An antibody Fv against a DivIVA domain-containing protein

The site on this DivIVA domain-containing protein from Nocardioides faecalis mixed acidic side chains, arginines and hydrophobic residues across helices and loops. A binder had to cover the greasy parts while finding partners for the charged and polar groups it buried. Nothing was assayed: all structures and effects on binding came from a model.

Target sequence, possibly one domain of the protein: MPMSHAVSEMIQSARFTPVRFRHGYDMGEVDDLLDRVSREAAQGGAVRPLIEGRRFTQVRFREGYEMAEVDDLLARVVELADS

Starting Fv: VH: QVQLVQSGAEVKKPGSSVKVSCKASGGTISYYNISWVRQAPGQGLEWMGWILPLFSKKNYAQKFQGRVIITADESSNTAYMELNSLKSEDTAVYYCAKIGNIYPVSPSGRAIGGLVIWGQGTMVTVSS VL: DIVLTQTPLSLPVSLGDQASISCRSSQSVLTSNGKTYFHWYLQKPGQSPKLLIYKVSNRLSGVPDRFSGSGSGTDFTLKISRVEAEDLGVYFCSQEGYGFRSTFGAGTKLELK

This is the structural model for those sequences.
């Protein structure tokens, strides 16, 4: 499987646990970044610059994504893309 | 291209178990979200659960909680669905399907969602 | 779990007719991120289901533009502007919204009069 496909597949397959009444990442911001990363990877571009330094708004009183799961996906995406 | 090829038809007695395989080709199953959906003869589609092997996550439909076990084996590139304590109403075609991409990826980069690639189905007949 | 109710369950048509299939959910399928993970599938006789429309209104590559999806919240519609013979079969709506627990409608059989 091409590396660009593997990155795109990880992103498209991901299903983050929704959380409420504890801190989670803003869903819209996470989804927007993942869409950009998926597009960049499919075009053969570098994905690390899109991810590094990214900060997501944290939310508590509306649903957000479980932060640990998002962080793990992004780390795996960068690791796979750099290999 | 990604393909999902399932194991052959099975005939089972009530009270027994069945384990249906779903082998991926053209891709690496660890990166997939694999769902299992069944269809009784002449009936609609019924979601059973999914597995996301890379992240060690599973989700089962409440109806099947306690009876279904969904697994994946990276070394054989194969997902499995095991259904225990079979009853005649479990007679159905069992499908595996993957969420995610058709390659090439959409120009917009948008997640497709939905079950984009389906296995051919495995008929499981439960009769005495 | 979210229940999807399709109407009609059987839709007899003549080739060339417009067709409209409705799907209503028991609760909103709009997620907190503003996305709606609501999809339409077609199952032709003897075949596995095939995805047609994803996320309400997006046609999968290769799906003819005579298919269109619309809706929001709890009410969704699939329309076929001019039914062709290859369109016959059973249409299922589906959601995977909150909690990513999928459900399907009962199906609508599009068949010749």

Numbering runs sequentially along each chain, without an antibody scheme. Binder residues are marked heavy or light.

In trial 1, with heavy Y32E/I99L installed, predicted binding was far weaker. Heavy Y32 in CDR-H1 had packed on target M1 and E9, and heavy I99 in CDR-H3 on target R15. The variant could not be placed reliably. Glutamate might have repelled target E9, but neither mutation was isolated.

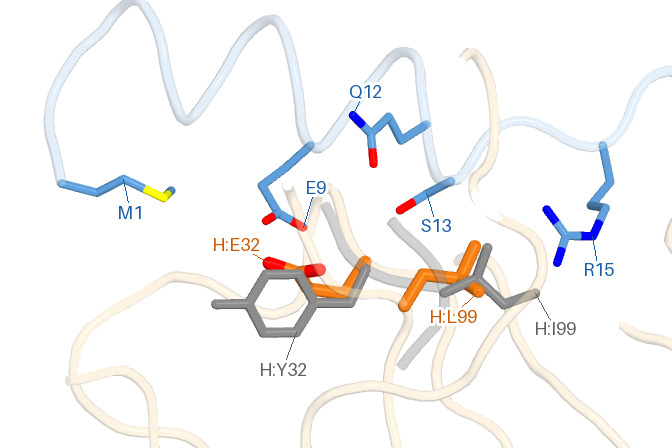
Heavy Y32E/I99L near target M1, E9, Q12, S13 and R15, with old side chains gray, new ones orange and target residues blue. The close-ups each come from a single predicted structure, whose polar contacts are dashed; a bond that most other predictions lack is treated as absent in the text.

According to the prediction, trial 2's heavy Y32H variant bound worse than the current lead, still the starting design. Its position on the target was uncertain. The smaller, more polar imidazole perhaps covered target M1 and E9 less well than tyrosine.

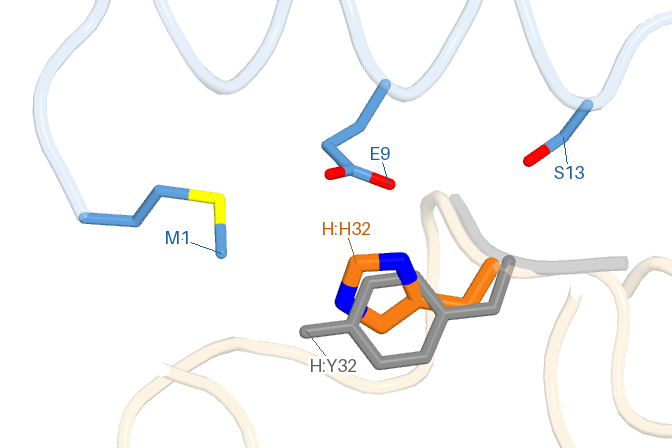
Heavy Y32H with target M1, E9 and S13.

Trial 3, heavy G27L, amounted to a large downgrade in modelled binding. This CDR-H1 glycine had only grazed target M1, and no dependable complex emerged with leucine. The loop may have needed glycine's small size or backbone freedom.

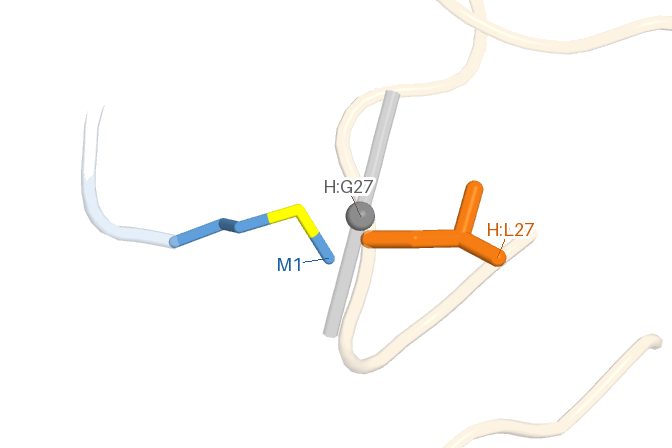
Heavy G27L beside target M1.

In trial 4, predicted engagement by the light S32Y variant waned sharply. The CDR-L1 serine had brushed target M27 and E63. An aromatic ring might have crowded them, though the binding geometry was too uncertain to tell.

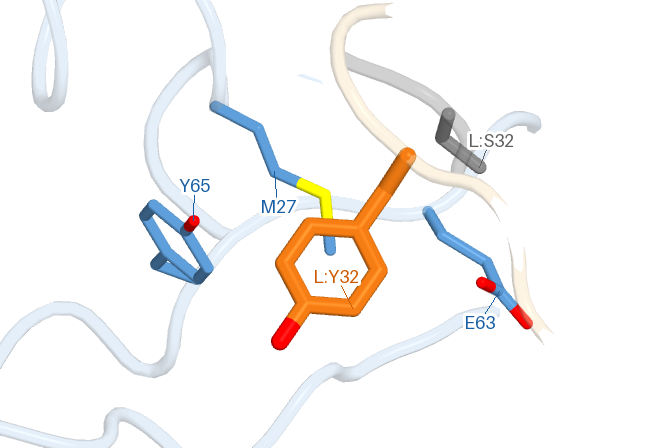
Light S32Y with target M27, E63 and Y65.

With heavy V105L/light N33I installed in trial 5, the binder was computed to be much inferior. Heavy V105 in CDR-H3 had skimmed target S8 and S38, while light N33 packed on target G28 and hydrogen-bonded to D31. Isoleucine could not supply that bond, but the paired mutations and an unresolved pose left the cause open.

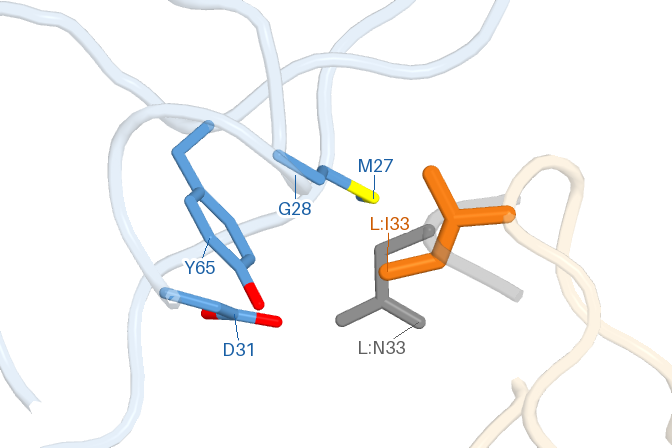
Light N33I with target M27, G28, D31 and Y65.

The prediction for trial 6 had heavy N33T/light S32R binding worse than the current lead. Heavy N33 in CDR-H1 had gripped target S13 through packing and hydrogen bonds involving both backbones. The shorter threonine might have loosened that grip, or arginine might have crowded CDR-L1. No trustworthy structure distinguished these possibilities.

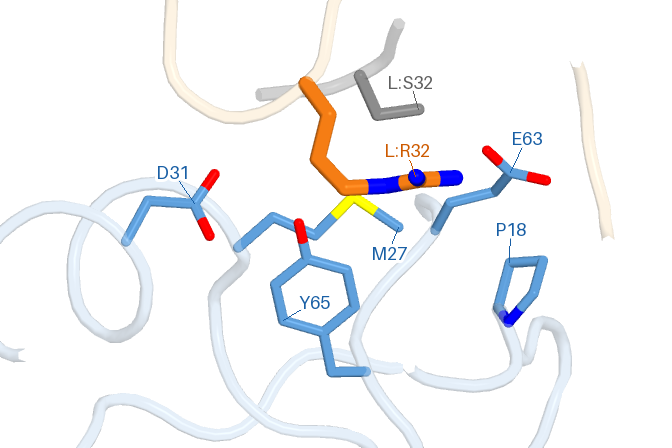
Light S32R, laid onto the earlier design's pose, with target P18, M27, D31, E63 and Y65.

Trial 7, light S32K, counted as a severe downgrade in predicted binding. Lysine could in principle pair with nearby target E63, yet the model found no convincing placement. Together with the tyrosine and arginine variants, this suggested that the position favored a small residue over a complementary charge.

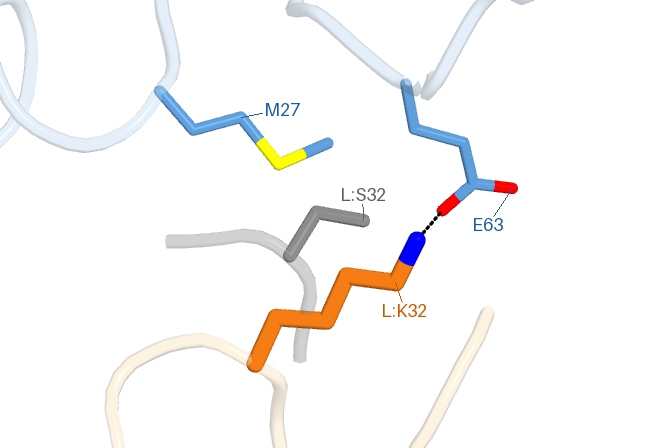
Light S32K with target M27 and E63.

In trial 8, modelled engagement by the heavy A111R variant intensified. The CDR-H3 alanine had scarcely reached target Q12 and D35. Arginine packed on target I11 and Q12 and formed a salt bridge with D31. Its long chain and charged tip apparently suited a patch with an acid at the far end. This variant became the current lead.

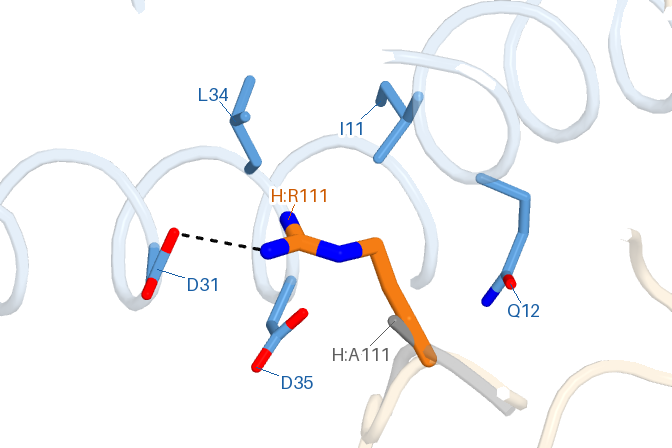
Heavy A111R with target I11, Q12, D31, L34 and D35.

With heavy R111Y installed in trial 9, the binder was expected to be far poorer, and its pose became unreliable. Tyrosine offered bulk but could not form the salt bridge to target D31, suggesting that arginine's charge and flexibility mattered. Arginine stayed.

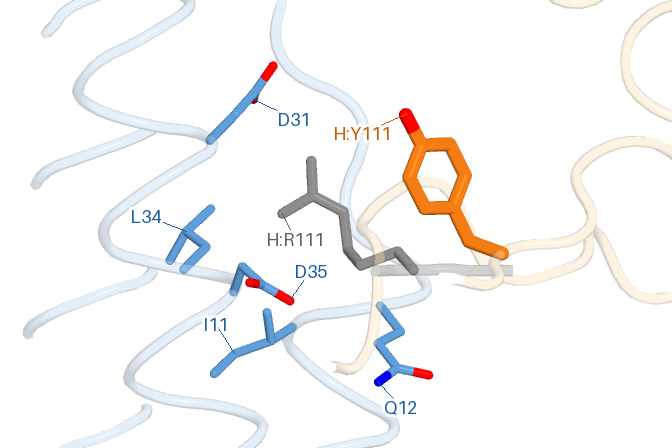
Heavy R111Y with target I11, Q12, D31, L34 and D35.

According to the model, trial 10's heavy I102L/light Y98L variant bound less well than the current lead. Heavy position 102 in CDR-H3 made no lasting contact with either side chain. Light Y98 in CDR-L3, initially against target E63, also had none in this lead, whereas leucine packed on target M27. These contacts did not explain the decline.

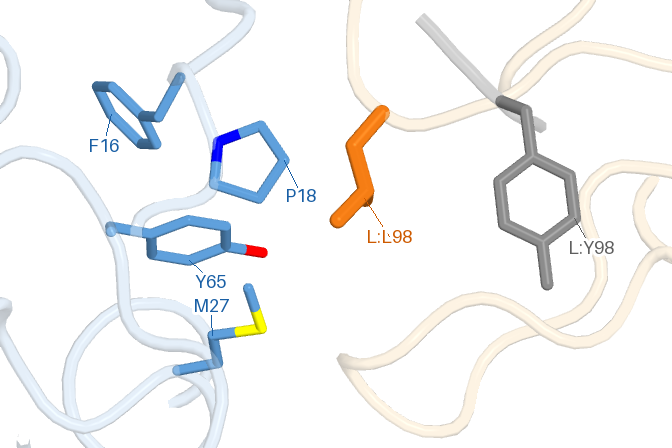
Light Y98L, with the old binder laid onto the new pose, near target F16, P18, M27 and Y65.

Trial 11, heavy T28H, was essentially neutral for predicted binding. Both side chains only grazed target M1, consistent with a tolerant spot at the edge of CDR-H1. Threonine was kept.

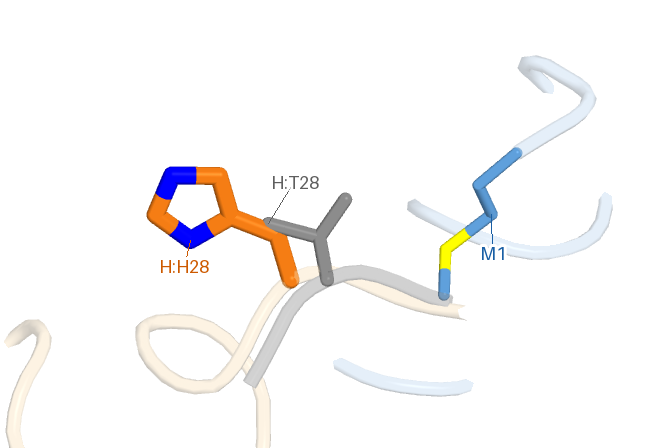
Heavy T28H beside target M1.

In trial 12, computed engagement by the heavy Y103Q variant weakened. The CDR-H3 tyrosine had packed on target H5 and S8 and hydrogen-bonded to E9 and the H5 backbone. Glutamine kept no stable contact despite its polar amide, so the ring's broad, rigid surface probably mattered along this helix.

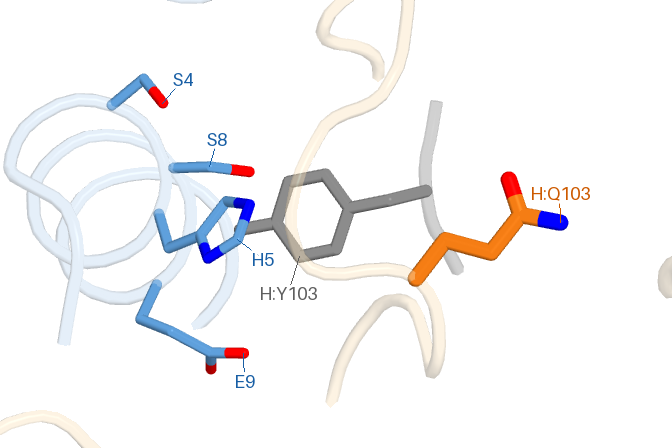
Heavy Y103Q with target S4, H5, S8 and E9.

With heavy P104E/light F100R installed in trial 13, the binder was predicted to be superior. Heavy position 104 in CDR-H3 had no persistent contact before or after. In CDR-L3, light F100 had packed on target R15 and F16, whereas arginine packed on target P18. Light Y98 gained packing on target R15 and Y65. Meanwhile heavy N101 lost its packing on target Q12, and heavy Y103 its hydrogen bonds to target H5 and E9. The interface had rearranged, and neither mutation could be credited alone. Both were carried into the new lead.

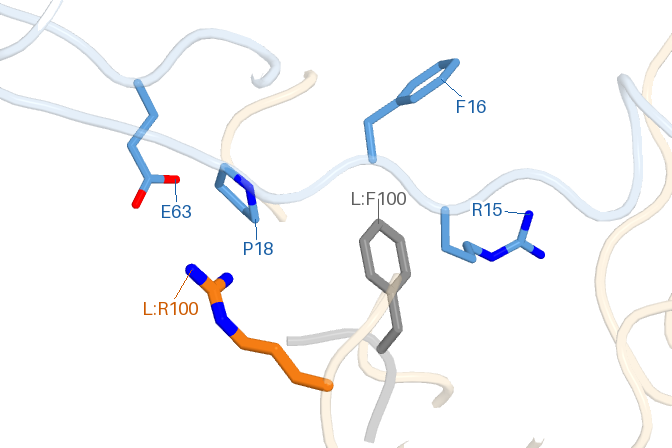
Light F100R with target R15, F16, P18 and E63.

By the prediction, trial 14's heavy G27T variant bound far worse than the current lead and lacked a credible pose. Glycine's contact with target M1 was marginal, so the similar results with threonine and leucine pointed toward a role in shaping CDR-H1.

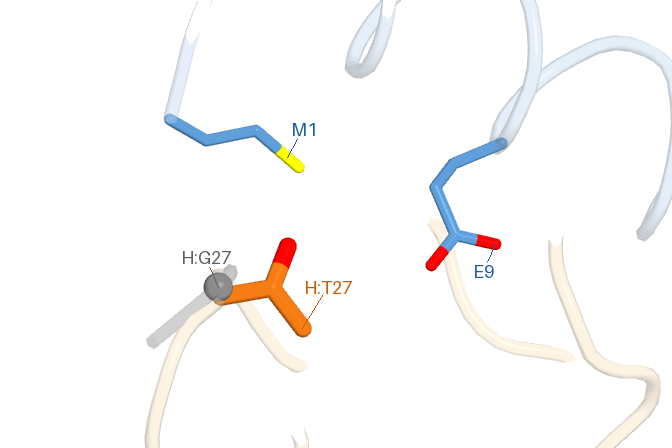
Heavy G27T with target M1 and E9.

Trial 15, heavy K57Y, was a step down in modelled binding. The CDR-H2 lysine had hydrogen-bonded to target T17 and the R15 backbone and formed a salt bridge with E69. Tyrosine instead packed on target E69 and D72 and hydrogen-bonded to D72. Contacts appeared elsewhere, including heavy I99 on target R15, but light S32 released target E63 and light N33 lost its bond to target Y65. The new contacts seemingly could not replace lysine's charged network.

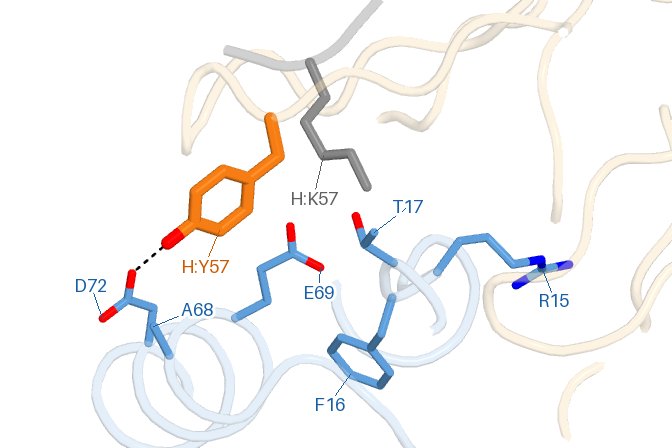
Heavy K57Y with target R15, F16, T17, A68, E69 and D72.

In trial 16, predicted engagement by the light Y98R variant declined. Tyrosine had packed on target R15 and Y65, while arginine held no consistent contact. Heavy K57 also lost its bond to target T17, and light S32 its hold on target E63. Repulsion from target R15 was possible, though the earlier leucine variant, confounded by a second mutation, was also consistent with a preference for the ring itself.

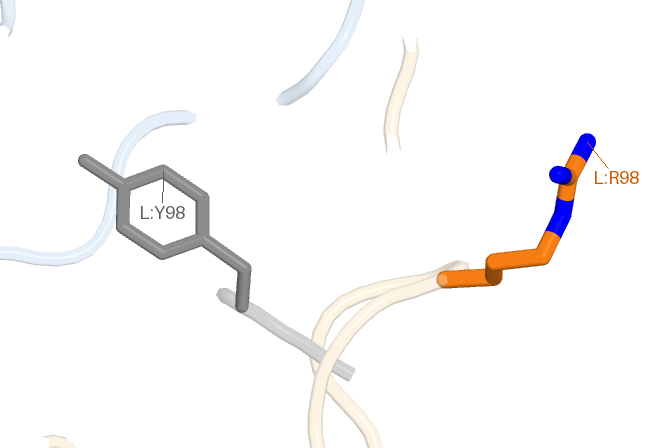
Light Y98R, with the old binder laid onto the new pose and no target residue close enough to draw.

With light T31Y installed in trial 17, the binder was computed to be better. Neither threonine nor tyrosine at this CDR-L1 position touched the target steadily, so direct contacts did not account for the gain. An effect on loop shape was conceivable. The variant became the current lead.

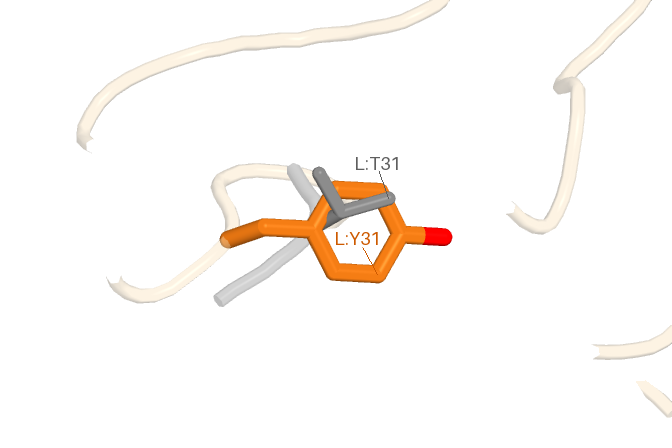
Light T31Y, with no target residue close enough to draw.

According to the prediction, trial 18's heavy I99P variant bound much worse than the current lead. Isoleucine had lightly touched target E9, Q12 and R15, and proline still brushed the last two. Heavy F55 gained packing on target M10, but heavy N33 and R110 lost hydrogen bonds to target S13 and Q12, respectively, and light Y98 left target R15. Proline's constrained backbone may have distorted CDR-H3 and displaced its neighbors.

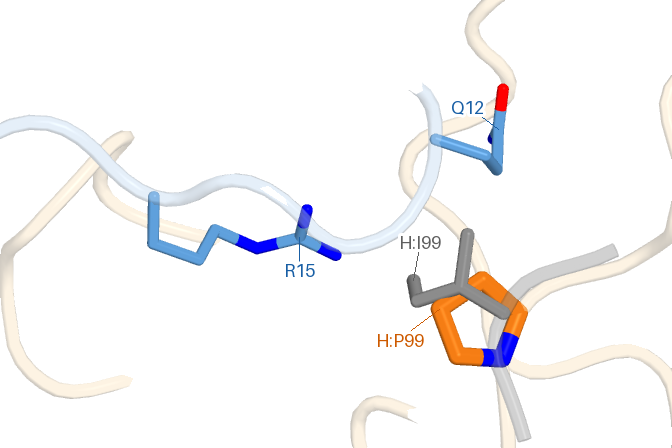
Heavy I99P with target Q12 and R15.

The best design was the trial 17 lead, carrying heavy P104E/A111R and light T31Y/F100R. Its predicted binding was far better than the start's, with moderate confidence in the modelled interface.

Final Fv: VH: QVQLVQSGAEVKKPGSSVKVSCKASGGTISYYNISWVRQAPGQGLEWMGWILPLFSKKNYAQKFQGRVIITADESSNTAYMELNSLKSEDTAVYYCAKIGNIYEVSPSGRRIGGLVIWGQGTMVTVSS VL: DIVLTQTPLSLPVSLGDQASISCRSSQSVLYSNGKTYFHWYLQKPGQSPKLLIYKVSNRLSGVPDRFSGSGSGTDFTLKISRVEAEDLGVYFCSQEGYGRRSTFGAGTKLELK

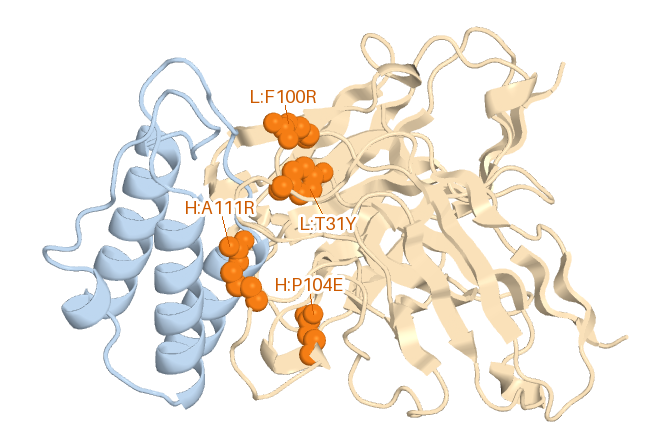
The final complex, with the target pale blue, the binder pale orange and side chains differing from the start as orange spheres.

Overall, the predictions favored long, positive side chains reaching the target's acids: heavy R111 for target D31 and heavy K57 for target E69. They also favored tyrosines at heavy 32 and 103 along the target's first helix, and at light 98 against target R15 and Y65. Heavy N33 and light N33 supplied polar contacts to target S13 and D31, respectively, though neither was mutated alone. Several untested contacts persisted: heavy Y31, L54 and F55 provided packing around target M10, L73 and R76, while heavy K98 and light E96 paired with target E9 and R15.

The predictions argued against replacing glycine at heavy 27, enlarging light S32, putting proline at heavy 99, or exchanging the salt-bridging heavy K57 and R111 for aromatics. Charge matching remained imperfect, since the final model left heavy E104 near target E9 and heavy R111 near target R15. Added charge was best supported where it could reach a partner while its chain packed against the target.